# Side-chain replacements in a minibinder against a DUF7660 protein

A binder for this site must cover nonpolar side chains while accommodating the charges among them. The target, a DUF7660 domain-containing protein from Bacillota, presents helices and loops in which aromatic rings and aliphatic groups mix with many glutamates. Burying hydrocarbon is generally favorable, whereas taking water away from a carboxylate is costly unless another partner replaces it.

Target sequence: MKNEDLFELVNKVEDEDDFLDFINELSEDRIKSLQKKSSEDWENDTIEDFFERAHEWGVASKEGLRYYEKPQNPWKRCAQILYMGKIYE

Starting binder, 91 residues: GPNLSRAERTALRAEGLNSEGPSSPRARRMAALLRVLVRALREAREDGSLSPEELADLEREIRNQAQILAMSPPYSSDVIEVIAEVERALQ

Computed backbone of the complex, before any changes:
């Protein structure tokens, strides 16, 4: 799955069911990446790095960023944090 | 992935972007891609080569890529400039 397609899914997260669906898609994307199928490379290749980078982005963006407004919906915010665990350097 | 290859640095220069700075290598690659896509969009609008559906698809891709870039601090001056270019192109 392209990063843009996963990102569109993050933007559609509104409730717990949407968030659970997103986690499932993120997991499938990792499996495809490890099998070298049609998935973009994960910037963070271990469980440890994934969570560390998600945490660092979550902290850096806690009050928003110049071009990012933190959503009021906590399910969407959590999905964003996990998405950034894949792609945040 | 923290370092840019020689080919990637050459590609960034082709789009008028720095290969060094506070933004990540991924962010710089995304900025270069966005400049290519914005140029493609403008050319397609001028010559009518894309259907309305195809134009909407290209605009959506540009918007998504720009939003991802916008979530990827720190921001170099080049990245800030590309984000502004995208905003103008999608107006």
């Amino acid at each position: 799955m392209k990063n843009e397609d996963l990102f569109e899914l993050v933007n559609k997260v509104e409730d717990e069911d949407d968030f659970l669906d997103f986690i499932n898609e993120l997991s499938e994307d990792r499996i495809k990446s490890l099998q070298k199928k049609s998935s973009e490379d994960w910037e963070n290749d271990t469980i440890e790095d994934f969570f560390e980078r998600a945490h660092e982005w979550g902290v850096a963006s806690k009050e928003g960023l110049r071009y990012y407004e933190k959503p009021q919906n906590p399910w969407k915010r959590c999905a964003q944090i996990l998405y950034m665990g894949k792609i945040y350097e | 992935g923290p370092n840019l290859s020689r080919a990637e640095r050459t590609a960034l220069r082709a789009e008028g972007l720095n290969s060094e700075g506070p933004s990540s290598p991924r962010a710089r690659r995304m900025a270069a891609l966005l400049r290519v896509l914005v140029r493609a969009l403008r050319e397609a609008r001028e010559d009518g080569s894309l259907s309305p559906e195809e134009l909407a698809d290209l605009e959506r891709e540009i918007r998504n890529q720009a939003q991802i870039l916008a979530m990827s601090p720190p921001y170099s001056s080049d990245v800030i400039e590309v984000i502004a270019e995208v905003e103008r192109a999608l107006q």

All structures and outcomes here are computed rather than measured, so every effect on binding is a prediction. Each candidate is compared with its parent, the best design so far. Target residues are labeled as such, and all others belong to the binder.

## Gly1His + Glu61His + Ile68Glu + Met71Asn

With Gly1His + Glu61His + Ile68Glu + Met71Asn introduced, predicted affinity falls sharply. In the parent's third helix, Ile68 lies against target Glu4 and Phe7, while Met71 nestles among target Phe7, Trp57, Tyr68, Gln80 and Met84. The candidate cannot be placed reliably on the target. Polar groups probably suit this largely nonpolar patch poorly, although no replacement is tested alone.

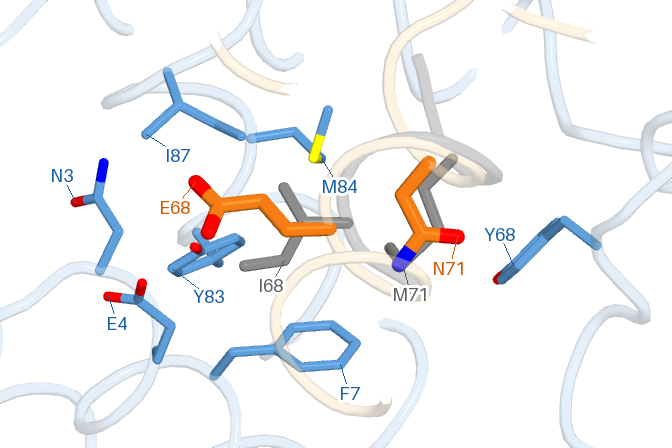
Met71Asn and Ile68Glu are overlaid on the parent's pose near target Phe7 and Met84, with old side chains gray, new ones orange and target residues blue. In every panel, a dashed line is a polar contact in that particular model; the description keeps to bonds found in a majority of the models.

## Arg29Glu + Arg60Glu

The Arg29Glu + Arg60Glu candidate, set against the parent, is predicted to bind about equally well. Position 60, in helix 3, trades a salt bridge with target Glu8 for a like-charge pairing. Position 29, in helix 2, loses a glancing contact with target Glu43, and Pro73 leaves target Tyr88. The salt bridge appears to contribute little, and the parent is retained.

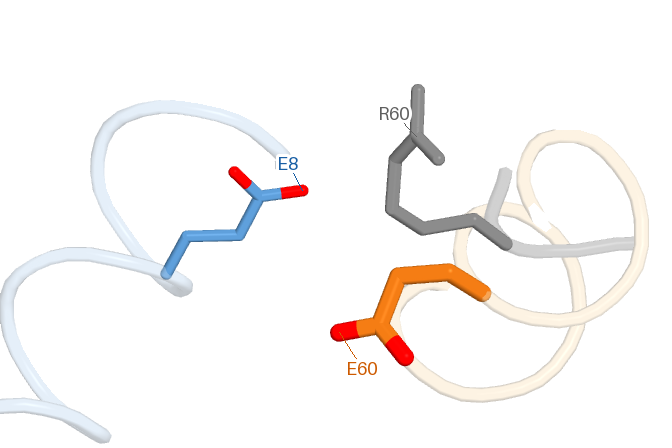
Arg60Glu is shown beside target Glu8.

## Ile68Asn + Ile83Ala

Judged against the parent, Ile68Asn + Ile83Ala greatly diminishes predicted binding. One replacement puts an amide where isoleucine meets target Phe7, and the other shortens a helix 4 side chain resting on target Tyr67. No dependable pose emerges, but poorer nonpolar coverage of either ring could explain the decline.

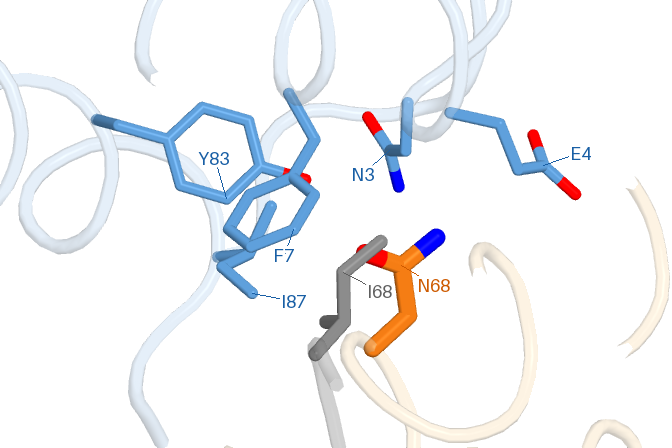
Ile68Asn is overlaid on the parent's pose near target Glu4, Phe7 and Tyr83.

## Pro2Arg + Arg26His + Ala70Trp + Ile80Gln

The change is Pro2Arg + Arg26His + Ala70Trp + Ile80Gln, and the modeled hold on the target is far looser. In the parent, Arg26 of helix 2 forms a salt bridge with target Glu43, touches target Ile87 and hydrogen-bonds to target Asp41 and Glu89. Ala70 and Ile80 both meet target Tyr67. The new contacts are uncertain, though added bulk and polarity around that tyrosine may contribute.

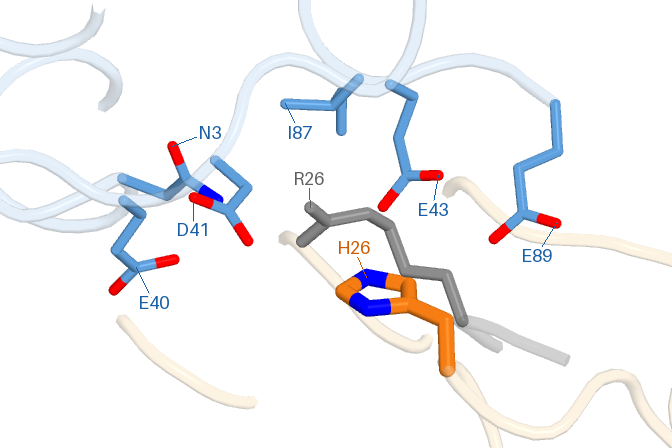
Arg26His is superimposed on the parent's pose near target Asp41, Glu43 and Glu89.

## Pro25Ile + Arg26Asp

With Pro25Ile + Arg26Asp introduced, computed affinity drops steeply. Pro25 only grazes target Glu89 in the parent, while Arg26 sits among acidic groups. The candidate has no trustworthy pose. Aspartate may be repelled here, but losing proline could also alter the local backbone.

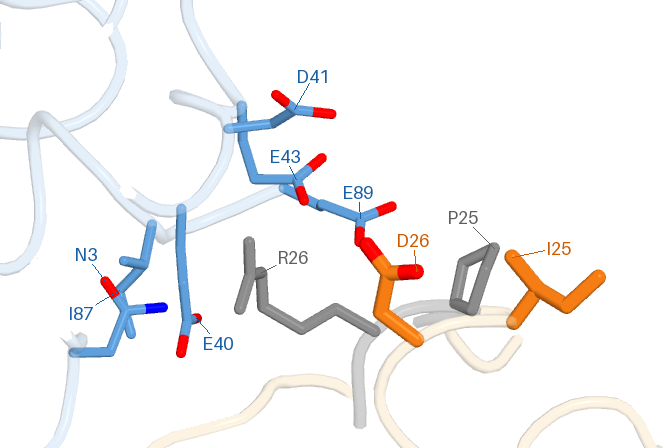
Arg26Asp and Pro25Ile are overlaid on the parent's pose near target Glu43 and Glu89.

## Pro25Tyr + Arg26Lys + Gln65Lys + Ile68Leu

The Pro25Tyr + Arg26Lys + Gln65Lys + Ile68Leu candidate is predicted to be roughly equivalent to the parent, which stays. Lys26 keeps only the salt bridge to target Glu43, Lys65 gives up glutamine's hydrogen bond to target Glu4, and Tyr25 finds no lasting partner. Leu68 still covers target Phe7 and also meets target Tyr83. Elsewhere, Gln67 gains a hydrogen bond to target Asn11, while Ser24 and Pro73 lose some packing. The gains and losses may offset one another.

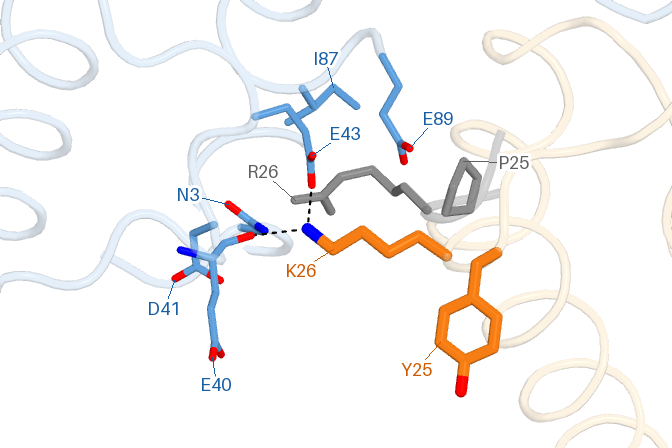
Arg26Lys and Pro25Tyr appear with target Glu43, Ile87 and Glu89.

## Arg26Lys + Asn64Asp + Ala70Leu + Ile80Ser

Judged against the parent, Arg26Lys + Asn64Asp + Ala70Leu + Ile80Ser confers weaker predicted binding. Asn64, in helix 3, hydrogen-bonds to target Glu8, so aspartate would bring like charges together. The replacements at 70 and 80 reshape the surface facing target Tyr67. With the pose unresolved, any of these seems a likelier cause than Lys26, which the previous candidate tolerates.

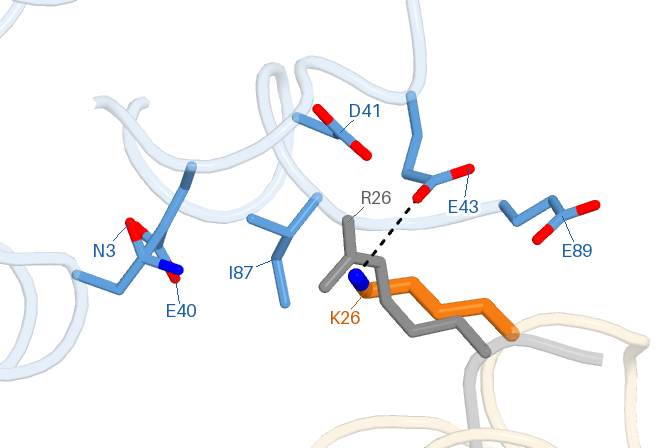
Arg26Lys is shown near target Asp41, Glu43 and Glu89.

## Ser24Asn + Ala70Trp

The change is Ser24Asn + Ala70Trp, and the predicted hold is looser. In the parent, loop residue Ser24 rests against target Glu89, and Ala70 of helix 3 against target Tyr67. An indole may not fit where a methyl group does, but the model gives no firm placement and asparagine may share responsibility.

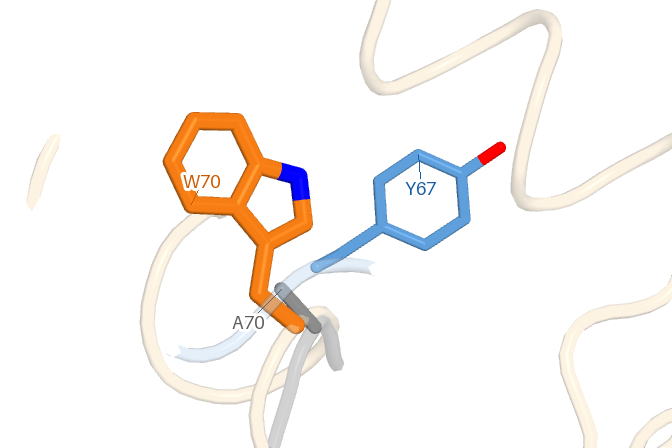
Ala70Trp is shown beside target Tyr67.

## Ile68Leu + Tyr75Arg

With Ile68Leu + Tyr75Arg introduced, expected affinity falls greatly. Tyr75, in the loop after helix 3, lies against target Arg66 and Tyr67. Arginine would remove its ring and set one positive charge near another. The bound geometry is uncertain, but because Leu68 covers target Phe7 in an earlier, neutral candidate, suspicion falls mainly on Arg75.

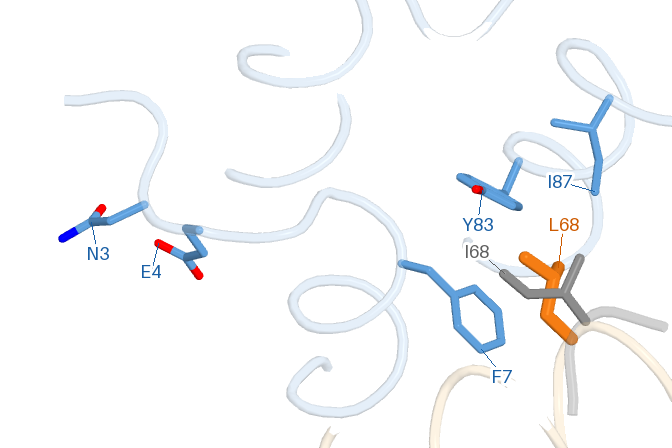
Ile68Leu appears with target Phe7, Tyr83 and Ile87.

## Arg26Asp + Gln67Ile + Ile80Val + Ile83Thr

The Arg26Asp + Gln67Ile + Ile80Val + Ile83Thr candidate, set against the parent, is a much weaker predicted binder. It alters the glutamine lying on target Phe7, trims both helix 4 isoleucines at target Tyr67 and again puts aspartate in acidic surroundings. Repulsion and lost packing are both plausible, and there is no reliable pose to distinguish them.

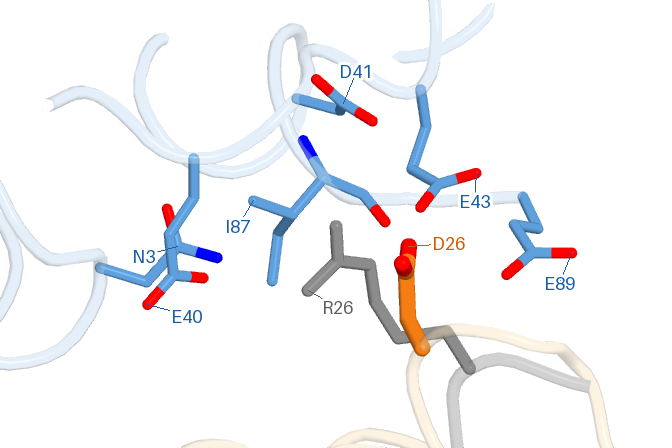
Arg26Asp is laid onto the parent's pose near target Glu40, Asp41 and Glu43.

## Pro25Asn + Arg60His + Gln67Tyr + Met71Phe

Judged against the parent, Pro25Asn + Arg60His + Gln67Tyr + Met71Phe severely reduces computed binding. Gln67 and Met71 both touch target Phe7 in the parent, and rigid rings at these positions may crowd a space that flexible chains can fill. The candidate's contacts cannot be assigned, but the result suggests that shape matters alongside hydrophobicity.

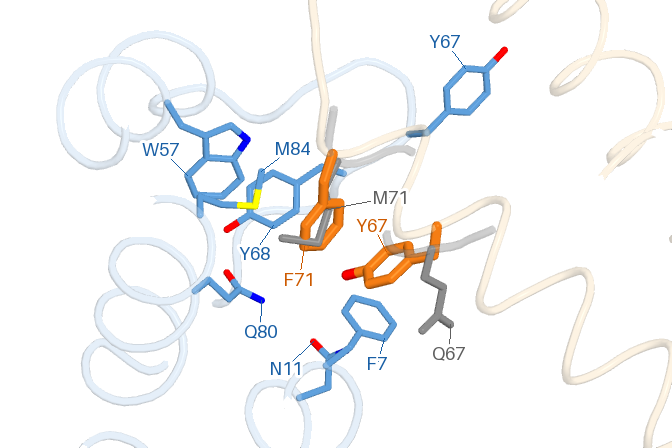
Met71Phe and Gln67Tyr are shown with target Phe7, Asn11, Trp57 and Met84.

## Ser24Lys + Arg26Gly + Arg60Ser + Ile68Trp

The change is Ser24Lys + Arg26Gly + Arg60Ser + Ile68Trp, and the modeled hold loosens. The arginines that pair with target Glu43 and Glu8 disappear, and a large ring replaces isoleucine beside target Phe7. Crowding at 68 is one possible cause, but without a settled pose the effects cannot be separated.

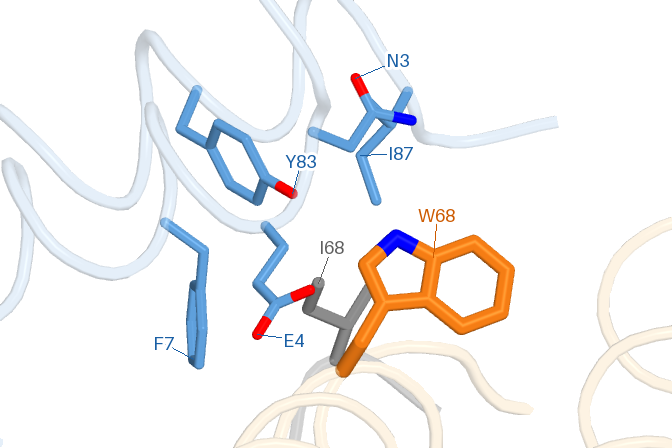
Ile68Trp appears near target Glu4, Phe7 and Tyr83.

## Met71Arg + Tyr75Leu

With Met71Arg + Tyr75Leu introduced, predicted affinity declines sharply. Arginine would carry a charge into methionine's place among target Phe7, Trp57 and Met84, while leucine would remove the aromatic surface facing target Arg66 and Tyr67. Either could be costly, although the modeled complex is too uncertain to show how.

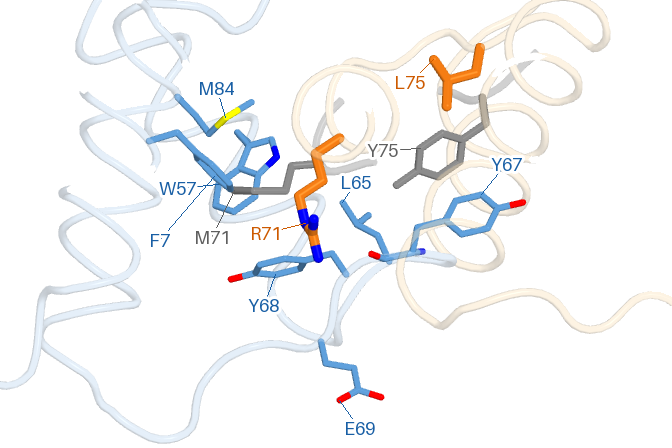
Met71Arg and Tyr75Leu are overlaid on the parent's pose near target Trp57, Tyr67 and Met84.

## Leu17Ala + Glu61Ser

The Leu17Ala + Glu61Ser candidate, set against the parent, is predicted to be a stronger binder. In helix 3, Ser61 hydrogen-bonds to target Glu4, where glutamate presents a like charge. In helix 1, Leu17 has no persistent target contact, whereas Ala17 brushes target Ala60 and Leu65. Glu20 also gains a salt bridge with target Arg66. The smaller alanine may let helix 1 settle closer, though neither replacement can be credited alone. This candidate becomes the parent.

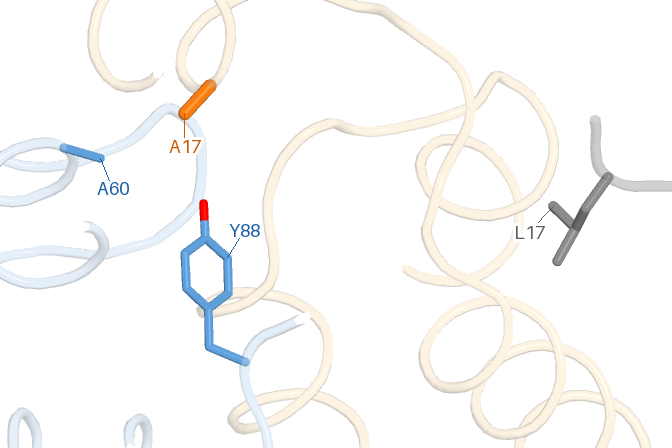
Leu17Ala is shown near target Ala60 and Tyr88, with the old binder laid onto the new pose.

## Arg26Gly + Ser61Glu + Ala66Gly + Ser72Leu

Judged against the new parent, Arg26Gly + Ser61Glu + Ala66Gly + Ser72Leu confers improved predicted binding. Loop residue Ser72 scarcely reaches target Met84, but Leu72 lies against target Met84, Ile87 and Tyr88. Gly26 retains only the backbone hydrogen bond to target Glu89. Glu61 restores the like charge near target Glu4, against which both it and Asn64 now pack, and position 66 still has no stable partner.

Added nonpolar burial at 72 plausibly outweighs the lost polar contacts, although it is not tested separately. All four replacements are carried forward, together with Ala17.

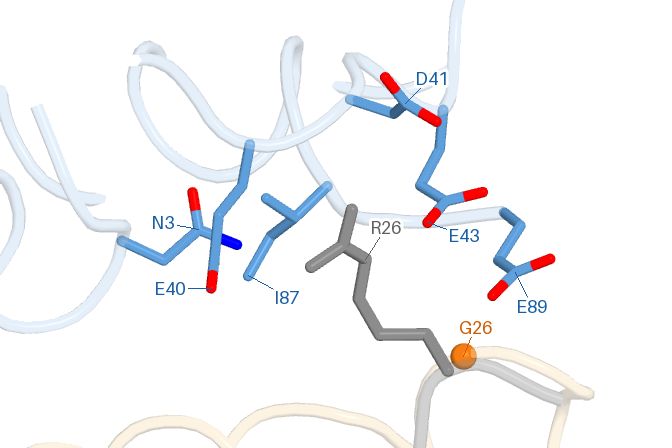
Arg26Gly is shown with target Glu43, Ile87 and Glu89.

## Asn18Asp + Ala27Gly + Gln65Glu + Ile83Val

The change is Asn18Asp + Ala27Gly + Gln65Glu + Ile83Val, and the computed hold is looser. Glu65 trades a hydrogen bond to target Glu4 for like-charge proximity to target Glu4 and Glu40. Ser24 and Gln67 lose hydrogen bonds to target Glu89 and Asn11, respectively, and Gly27 may weaken helix 2. These costs apparently exceed the gains, which include a hydrogen bond from Asp18 to the backbone of target Arg66 and a salt bridge from Arg29 to target Glu89. Val83 still touches target Tyr67.

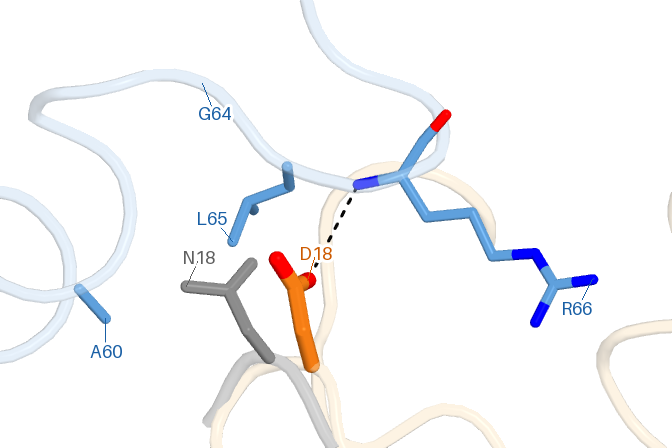
Asn18Asp appears with target Ala60, Gly64, Leu65 and Arg66.

## Ala14Leu + Glu20Trp + Pro25His + Met71Glu

With Ala14Leu + Glu20Trp + Pro25His + Met71Glu introduced, predicted affinity falls steeply. Leucine enlarges a helix 1 residue already resting on target Ala60, and tryptophan removes the charge paired with target Arg66. Glutamate would bury a carboxylate in the aromatic surroundings of Met71. No credible pose is obtained, and each could contribute.

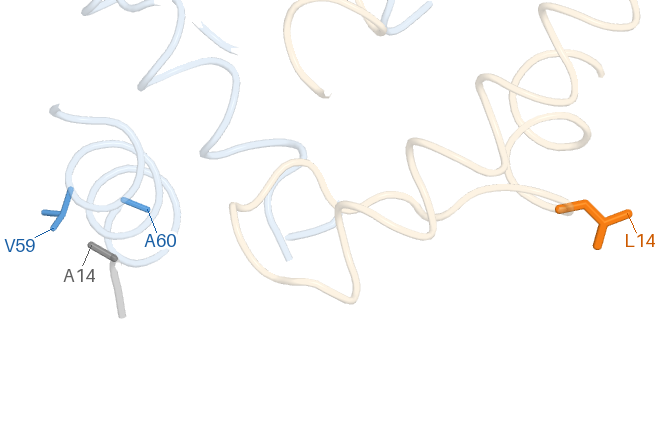
Ala14Leu is overlaid on the parent's pose beside target Val59 and Ala60.

## The resulting design

The best design overall carries Leu17Ala + Arg26Gly + Ala66Gly + Ser72Leu, with position 61 back at its original glutamate. It is predicted to bind far better than the starting design, and its interface is modeled with confidence.

Final sequence: GPNLSRAERTALRAEGANSEGPSSPGARRMAALLRVLVRALREAREDGSLSPEELADLEREIRNQGQILAMLPPYSSDVIEVIAEVERALQ

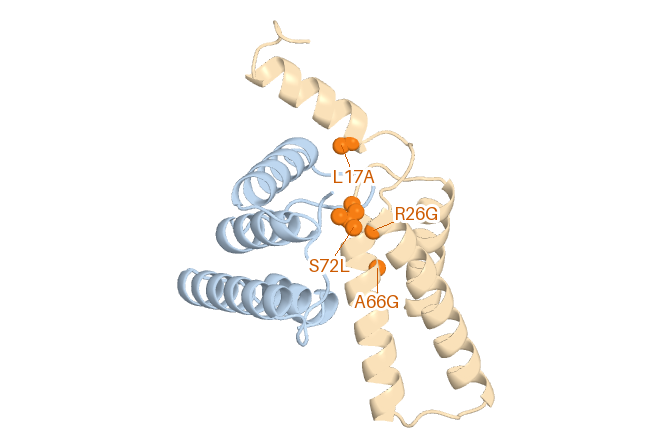
The final complex shows the target in pale blue and the binder in pale orange, with side chains that differ from the start as orange spheres.

## What this target wants from a binder

The predictions favor a closely fitted nonpolar center on helix 3 and the following loop. Flexible Met71 sits among the target's aromatic rings, isoleucine or leucine at 68 covers target Phe7, and Leu72 reaches target Met84, Ile87 and Tyr88, with Pro73 alongside. Around target Tyr67, they favor small Ala70, aromatic Tyr75 and aliphatic Ile80 and Ile83.

At the edges, the preferred design has alanines at 14 and 17, Glu20 paired with target Arg66, and neutral hydrogen-bonding groups at 24, 65 and 67. The salt bridges from positions 26 and 60 appear dispensable, and glycine serves at 26 in the final setting.

Because every candidate combines replacements, the cautions are inferences. The predictions argue against polar or charged groups at 68 and 71, added bulk at 68, 70 and 71, and loss of the ring at 75. They also disfavor carboxylates at 26, 64 and 65, although like charges are tolerated at 60 and 61.